# Side-chain swaps in a minibinder for a DUF2247 protein

The target is a DUF2247 domain-containing protein from Bacillaceae, possibly a single domain of it.

Target sequence: MNQGAVVWQFEKRKWRFGILAYLKMKHLDDFGELLNKVTEVYADFNYPEDMNSLINYLPPKDGYNPSQYSKDENLVRLINIFNDFLNKEQQNLQNDMTL

Starting binder: MDEEEEEEYDEEDKVFLRLMRRFHESIVDLIREVKERGDTSKIEEVEEAIPRFARMFRRLIEYVDNPELKEKLSEKLDRDVKELEEKLEELR

Nothing here was measured: every structure and outcome is a computed prediction.

## Ser26→Thr

Binder Ser26 lies against the target's Trp15 and Glu11, hydrogen-bonding to the latter. What does an added methyl group do?

The swap is expected to hurt badly and is not kept. Threonine reaches target Trp8 but loses the hydrogen bond and Trp15, while binder Phe23 parts from target Ile19. The branched side chain may fit poorly among these particular neighbors.

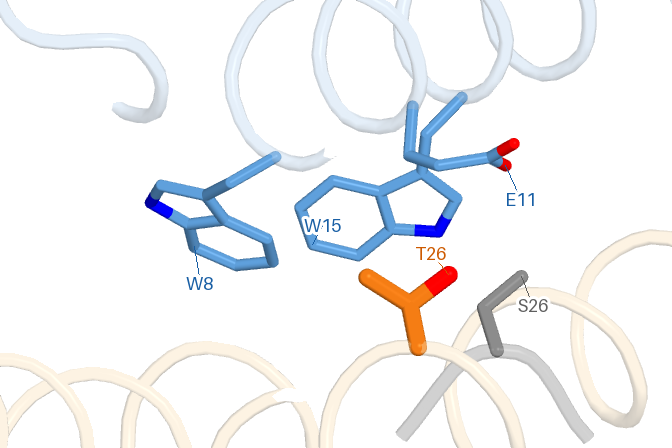
Ser26→Thr by target Trp8, Glu11 and Trp15; in close-ups the old side chain is gray, the new one orange and target residues blue. Throughout, dashed lines are the polar contacts of just the one model drawn; a bond that most other predictions lack is treated as absent in the text.

## Ile27→Val and Glu48→Arg

Binder Ile27 rests on target Trp15, and binder Glu48 grazes target Lys12. What if the first shrinks and the second turns positive?

The pair ranks far worse and is dropped. No reliable bound arrangement emerges, so reduced cover for the tryptophan and repulsion from the lysine are only possible causes.

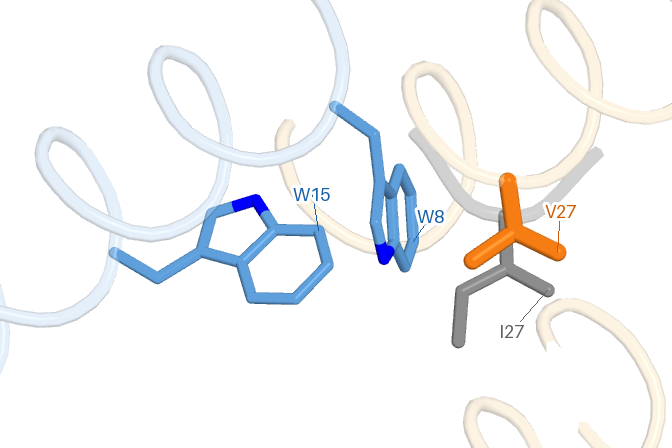
Ile27→Val with target Trp8 and Trp15.

## Glu11→Gln and Val64→Tyr

The binder's Glu11 only brushes target Met25, as its loop residue Val64 does target Tyr22. How do swaps at these margins fare?

They are computed to be highly unfavorable and are discarded. The binder's placement becomes uncertain, which such faint original contacts do not explain.

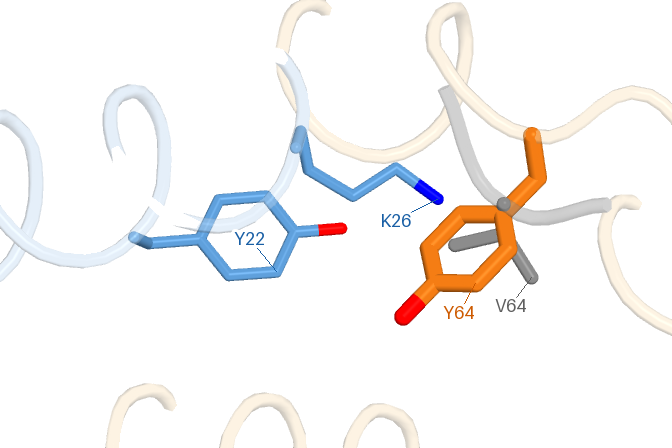
Val64→Tyr, overlaid on the earlier design's pose, with target Tyr22 and Lys26.

## Arg18→Glu and Arg55→Tyr

Binder Arg18 skims the target's Thr98 and Leu99, and binder Arg55 just reaches target Asp44. What follows from replacing both arginines?

Binding is predicted to weaken sharply, so neither swap stays. Neither new residue engages the target consistently, and binder Phe23 loses target Ile19. Removing positive charge from an already acidic binder may contribute.

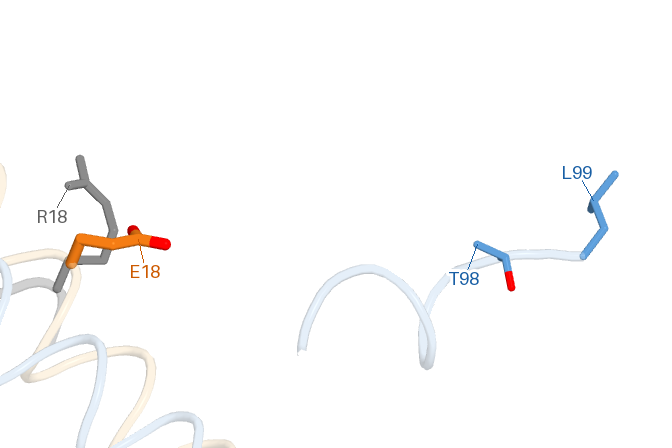
Arg18→Glu with target Thr98 and Leu99.

## Leu19→Val, Ser26→His and Arg59→His

Binder Leu19 covers target Gly18 and Ile19, Ser26 hydrogen-bonds to target Glu11, and Arg59 forms a salt bridge with target Asp44. What happens when all three change?

The design ranks much worse and is set aside. With no trustworthy complex to inspect, the loss cannot be divided among a shorter hydrophobic group, a bulkier residue at 26 and a mostly neutral replacement for arginine.

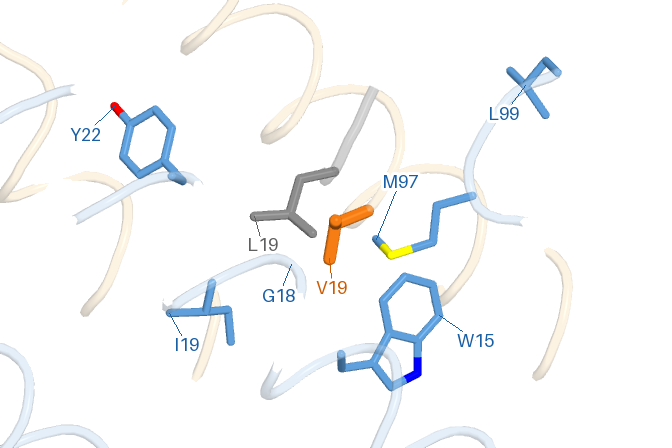
Leu19→Val with target Trp15, Gly18, Ile19 and Tyr22.

## Glu12→Thr and Asn66→Asp

Binder Glu12 touches target Met25 and forms a salt bridge with target Lys26, while Asn66, in a binder loop, makes no lasting contact. What comes of moving the negative charge from 12 to 66?

This is expected to help, and both swaps enter the best design so far. Thr12 meets target Tyr22, Asp66 stays clear of the target, and binder Tyr63 shifts its hydrogen bond from target Lys37 to Glu40. The salt bridge at 12 appears dispensable, though neither swap can be credited alone.

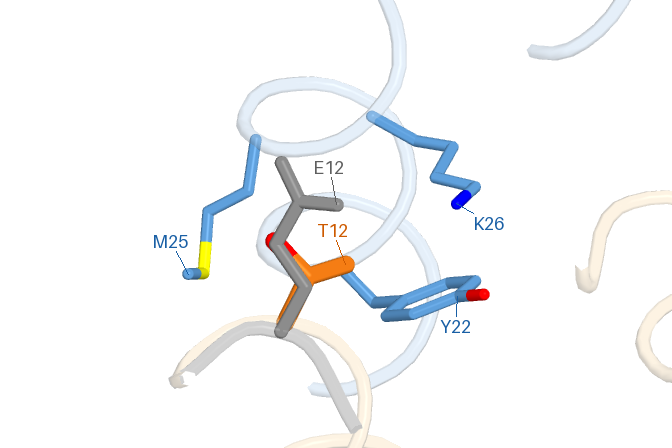
Glu12→Thr with target Tyr22, Met25 and Lys26.

## Phe23→Tyr and Lys42→Arg

Binder Phe23 sits against target Trp15 and Ile19, and binder Lys42 against target Gly4. Do their close chemical relatives make a difference?

The pair is predicted to be harmless, but offers no gain and is not adopted. Tyrosine keeps the same partners, and arginine hydrogen-bonds to the Gly4 backbone. That may be offset by binder Ile27 and Arg52 losing target Trp15.

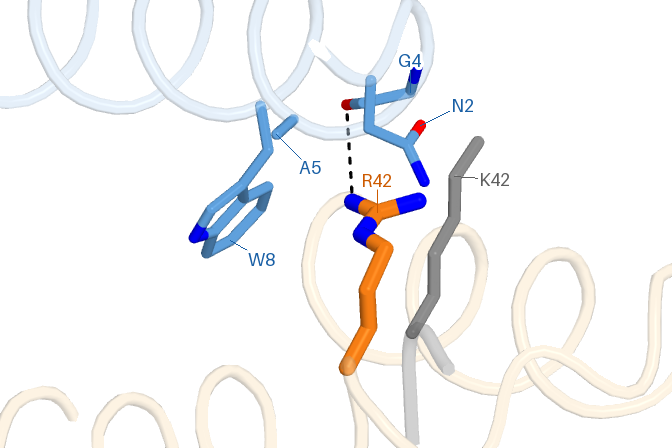
Lys42→Arg with target Asn2, Gly4, Ala5 and Trp8.

## Glu48→Asp

In the best design so far, binder Glu48 forms a salt bridge with target Lys12. How does the same charge do on a shorter side chain?

The swap is computed to be strongly unfavorable, and Glu48 stays. Aspartate no longer holds the lysine, presumably for lack of reach, and binder Arg22 loses its salt bridge to target Glu11.

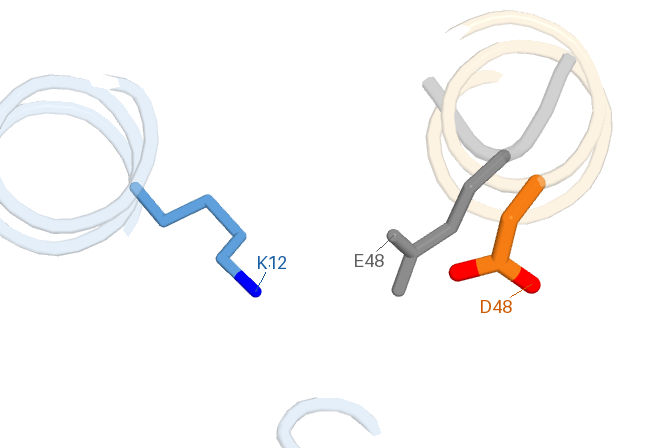
Glu48→Asp with target Lys12.

## Glu11→Tyr and Glu48→Lys

Binder Glu11 is at the fringe of target Met25, and binder Glu48 pairs with target Lys12. What do an aromatic ring and a charge reversal bring?

The design ranks about level and is not carried forward. Tyr11 settles on Met25, Lys48 finds no regular partner, and binder Glu45 takes over the bridge to Lys12. Perhaps pairing that lysine matters more than which acid does it.

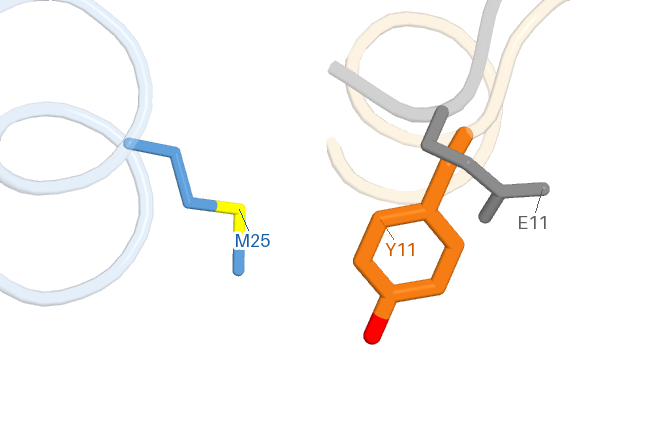
Binder Glu11→Tyr with target Met25.

## Ser26→Thr, Lys42→Arg and Glu45→Asp

Binder Ser26 now touches target Trp8, Glu11 and Trp15, still hydrogen-bonding to Glu11. Binder Lys42 meets target Gly4, and Glu45 leans on target Trp8. How do three conservative swaps combine?

They are predicted to weaken binding greatly and are rejected. Thr26 keeps its neighbors but not the hydrogen bond, Arg42 only grazes Gly4, and Asp45 remains on Trp8. These modest shifts do not readily explain so large a drop.

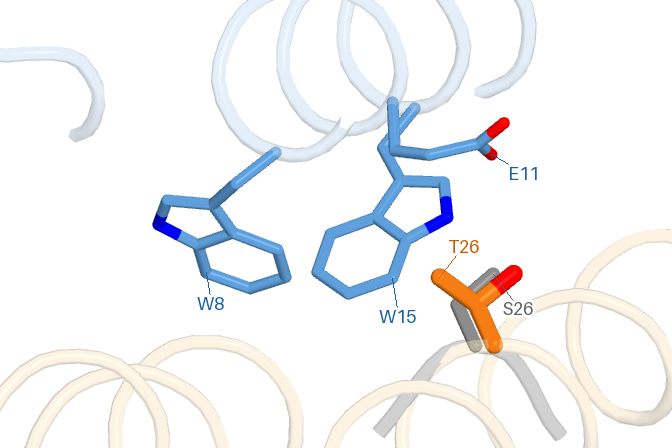
Ser26→Thr with target Trp8, Glu11 and Trp15.

## Lys42→Ala and Leu60→Phe

Binder Lys42 contacts target Gly4, and binder Leu60 nestles against target Ile19 and Tyr22. What if one is trimmed and the other enlarged?

The combination is expected to hurt severely and goes no further. Ala42 falls out of contact, while Phe60 keeps Ile19 but trades Tyr22 for target Leu23. Either the lost reach or an ill-fitting rigid ring could be responsible.

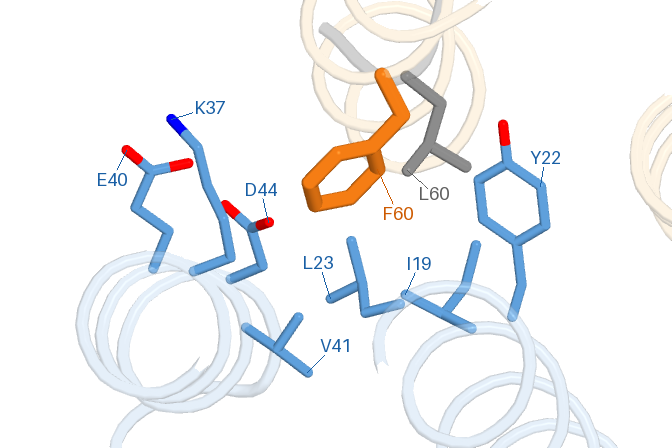
Leu60→Phe with target Ile19, Tyr22 and Leu23.

## Arg22→Asn, Leu30→Val and Lys42→Tyr

Binder Arg22 forms a salt bridge with target Glu11, though it lies close to the like-charged target Lys14. Binder Leu30 touches target Trp8, and Lys42 touches target Gly4. Where do these swaps lead?

The design ranks worse and is left behind. Tyr42 spreads across target Gly4, Ala5 and Trp8, but Asn22 and Val30 merely brush target Trp15 and Trp8, respectively. The shortened side chains may give up more than tyrosine adds.

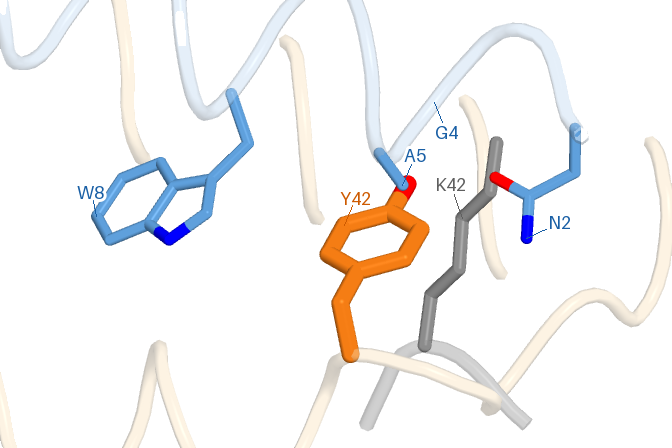
Lys42→Tyr with target Asn2, Gly4, Ala5 and Trp8.

## Leu19→Ala and Tyr63→Gln

Binder Leu19 lies over target Gly18 and Tyr22. Binder Tyr63 contacts target Leu23, Lys26 and Lys37 and hydrogen-bonds to target Glu40. What is the effect of smaller residues at both sites?

It is predicted to be very harmful, and the originals remain. The model cannot place the binder with confidence, plausibly because both swaps strip nonpolar surface from the interface.

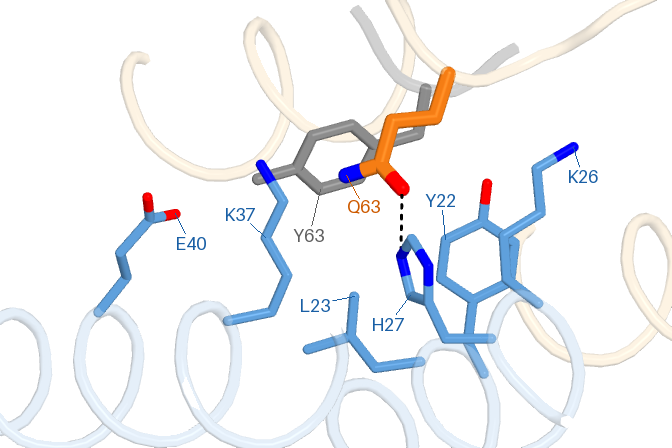
Tyr63→Gln with target Leu23, Lys26, Lys37 and Glu40.

## Phe23→Met, Ser26→Thr and Glu45→Asp

Binder Phe23 contacts target Trp15 and Ile19, Ser26 hydrogen-bonds to target Glu11 between Trp8 and Trp15, and Glu45 rests on target Trp8. How does this set fare?

It is computed to be favorable and becomes the best design so far. Met23 and Asp45 keep their predecessors' partners, and Thr26 touches Glu11 and Trp15 without the hydrogen bond. Binder Leu30 and Lys42 gain target Val6, and Glu48 hydrogen-bonds to Trp8.

Thr26 and Asp45 fared badly in an earlier step alongside Phe23 and Arg42, so context matters. Flexible methionine may make room for threonine one helical turn away, though that comparison also differs at position 42.

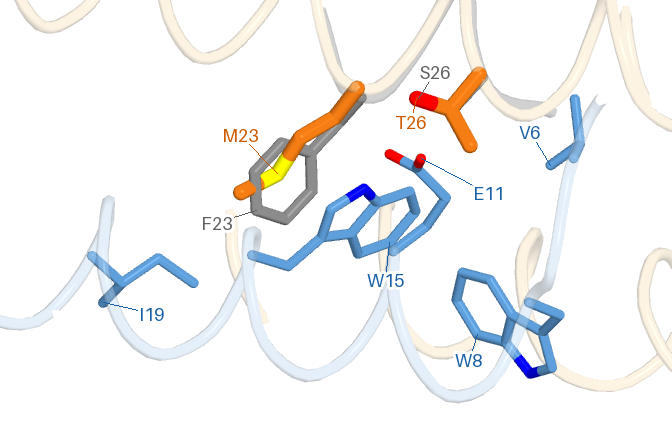
Ser26→Thr and Phe23→Met with target Val6, Trp8, Glu11, Trp15 and Ile19.

## Arg52→Leu

Binder Arg52 lies against target Trp15, Phe45 and the like-charged Lys12, and hydrogen-bonds to the backbone of target Asp44. What does a nonpolar residue do here?

Leucine is predicted to strengthen binding and joins the best design so far. It touches target Trp8, Lys12, Trp15, Asp44 and Phe45, and binder Thr26 gains a hydrogen bond to Trp15. Filling this aromatic pocket without repelling Lys12 probably outweighs the lost backbone bond.

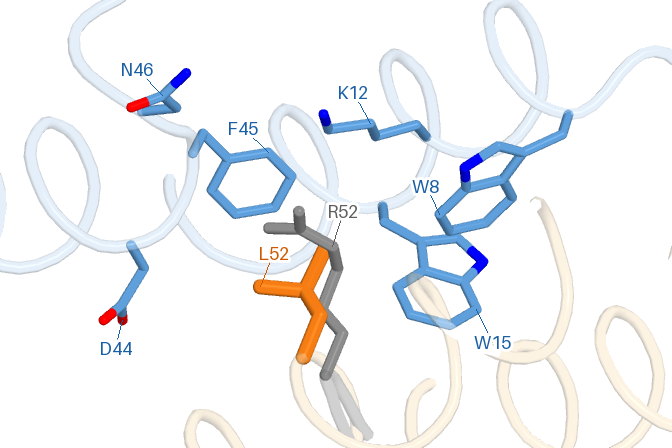
Arg52→Leu with target Trp8, Lys12, Trp15, Asp44 and Phe45.

## Leu19→Thr, Met56→His and Asp65→Gln

Binder Leu19 covers target Gly18 and Tyr22, Met56 touches target Trp15, Ile19 and Phe45, and loop residue Asp65 forms a salt bridge with target Lys26. What if all become polar and largely uncharged?

The swaps are expected to hurt and are not retained. His56 hydrogen-bonds to target Asp44 but leaves Trp15, Thr19 loses Tyr22, and Gln65 lets go of Lys26. The new polar contacts likely fail to repay these losses.

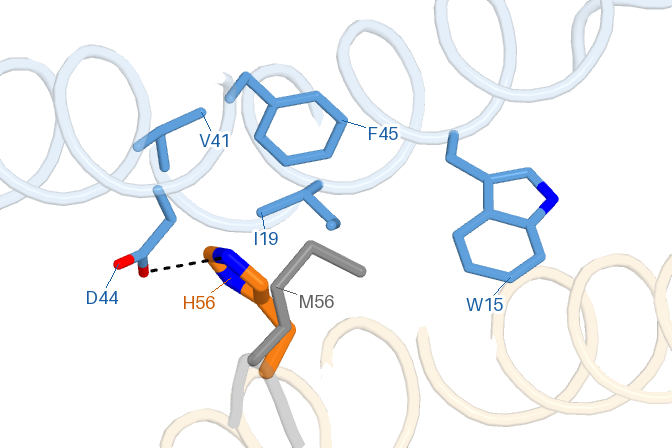
Met56→His with target Trp15, Ile19, Val41, Asp44 and Phe45.

## Phe16→Val, Met23→Val and Leu52→Val

Binder Phe16 meets target Tyr22, Met23 spans target Trp15 and Ile19, and Leu52 fills the pocket between target Trp8, Trp15 and Phe45. How does valine do in all three places?

The design ranks far worse and is abandoned. Val16 still touches Tyr22, but Val23 loses Ile19 and Val52 keeps only the tryptophans. Valine is probably too short here, and it is also a poorer helix former.

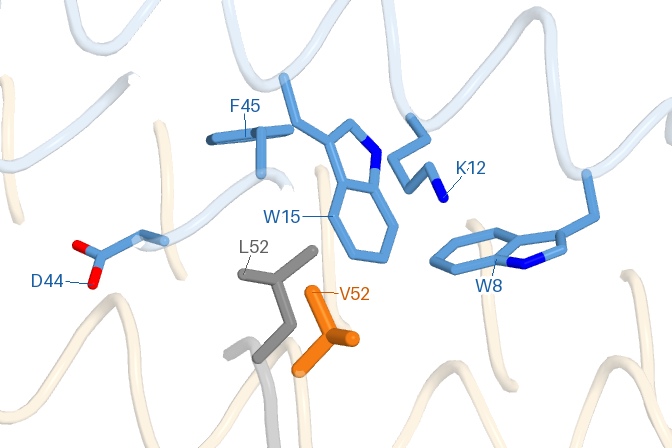
Leu52→Val with target Trp8, Lys12, Trp15, Asp44 and Phe45.

## Ala49→Phe and Asp65→Thr

Binder Ala49 sits against target Trp8, and Asp65 pairs with target Lys26. What comes of a large ring at 49 and a neutral residue at 65?

The pair is computed to be unfavorable and is not kept. Phe49 adds contact with target Lys12 and Trp15, and Thr65 hydrogen-bonds to Lys26 in place of the salt bridge. However, binder Met23 loses target Ile19, Leu30 loses target Val6, and Thr26 loses its bond to Trp15, suggesting that the ring crowds the interface.

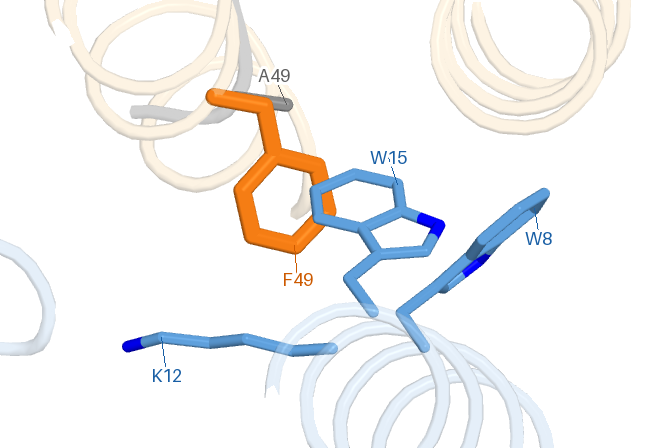
Ala49→Phe with target Trp8, Lys12 and Trp15.

## What this target wants from a binder

The best design overall carries Glu12→Thr, Phe23→Met, Ser26→Thr, Glu45→Asp, Arg52→Leu and Asn66→Asp. It ranks far better than the start, with a confidently predicted interface.

Final binder: MDEEEEEEYDETDKVFLRLMRRMHETIVDLIREVKERGDTSKIEDVEEAIPLFARMFRRLIEYVDDPELKEKLSEKLDRDVKELEEKLEELR

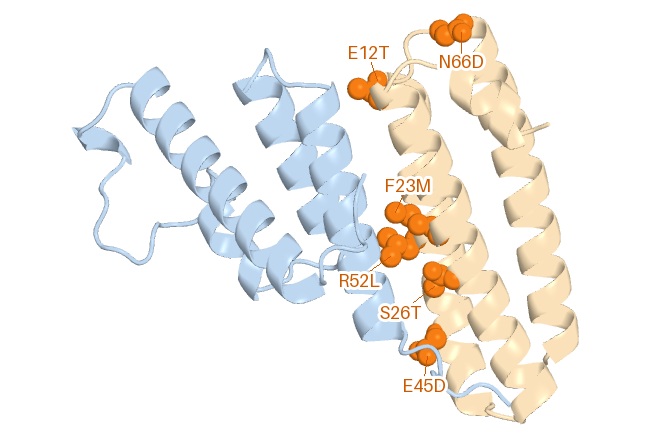
The final complex, with the target pale blue, the binder pale orange and side chains that differ from the start as orange spheres.

The predictions favor a nonpolar face, built from the binder's second and third helices, over the target's Trp8, Trp15, Ile19, Tyr22 and Phe45. Binder Leu52 has the clearest support, having helped on its own. Around it, the favored design has flexible methionines at 23 and 56, sizable hydrophobic residues at 16, 19, 27, 30 and 60, a small alanine at 49, and a threonine at 26 whose value depends on its neighbors.

At the rim, the predictions favor complementary charges with enough reach: binder Glu48 for target Lys12, Arg55 and Arg59 for target Asp44, and Asp65 for target Lys26. Binder Tyr63 adds both a ring against target Leu23 and a hydrogen bond to target Glu40.

They disfavor shortening Glu48 and, on evidence from combined swaps only, shrinking the hydrophobic residues, making them polar, or placing phenylalanine at 49 or 60.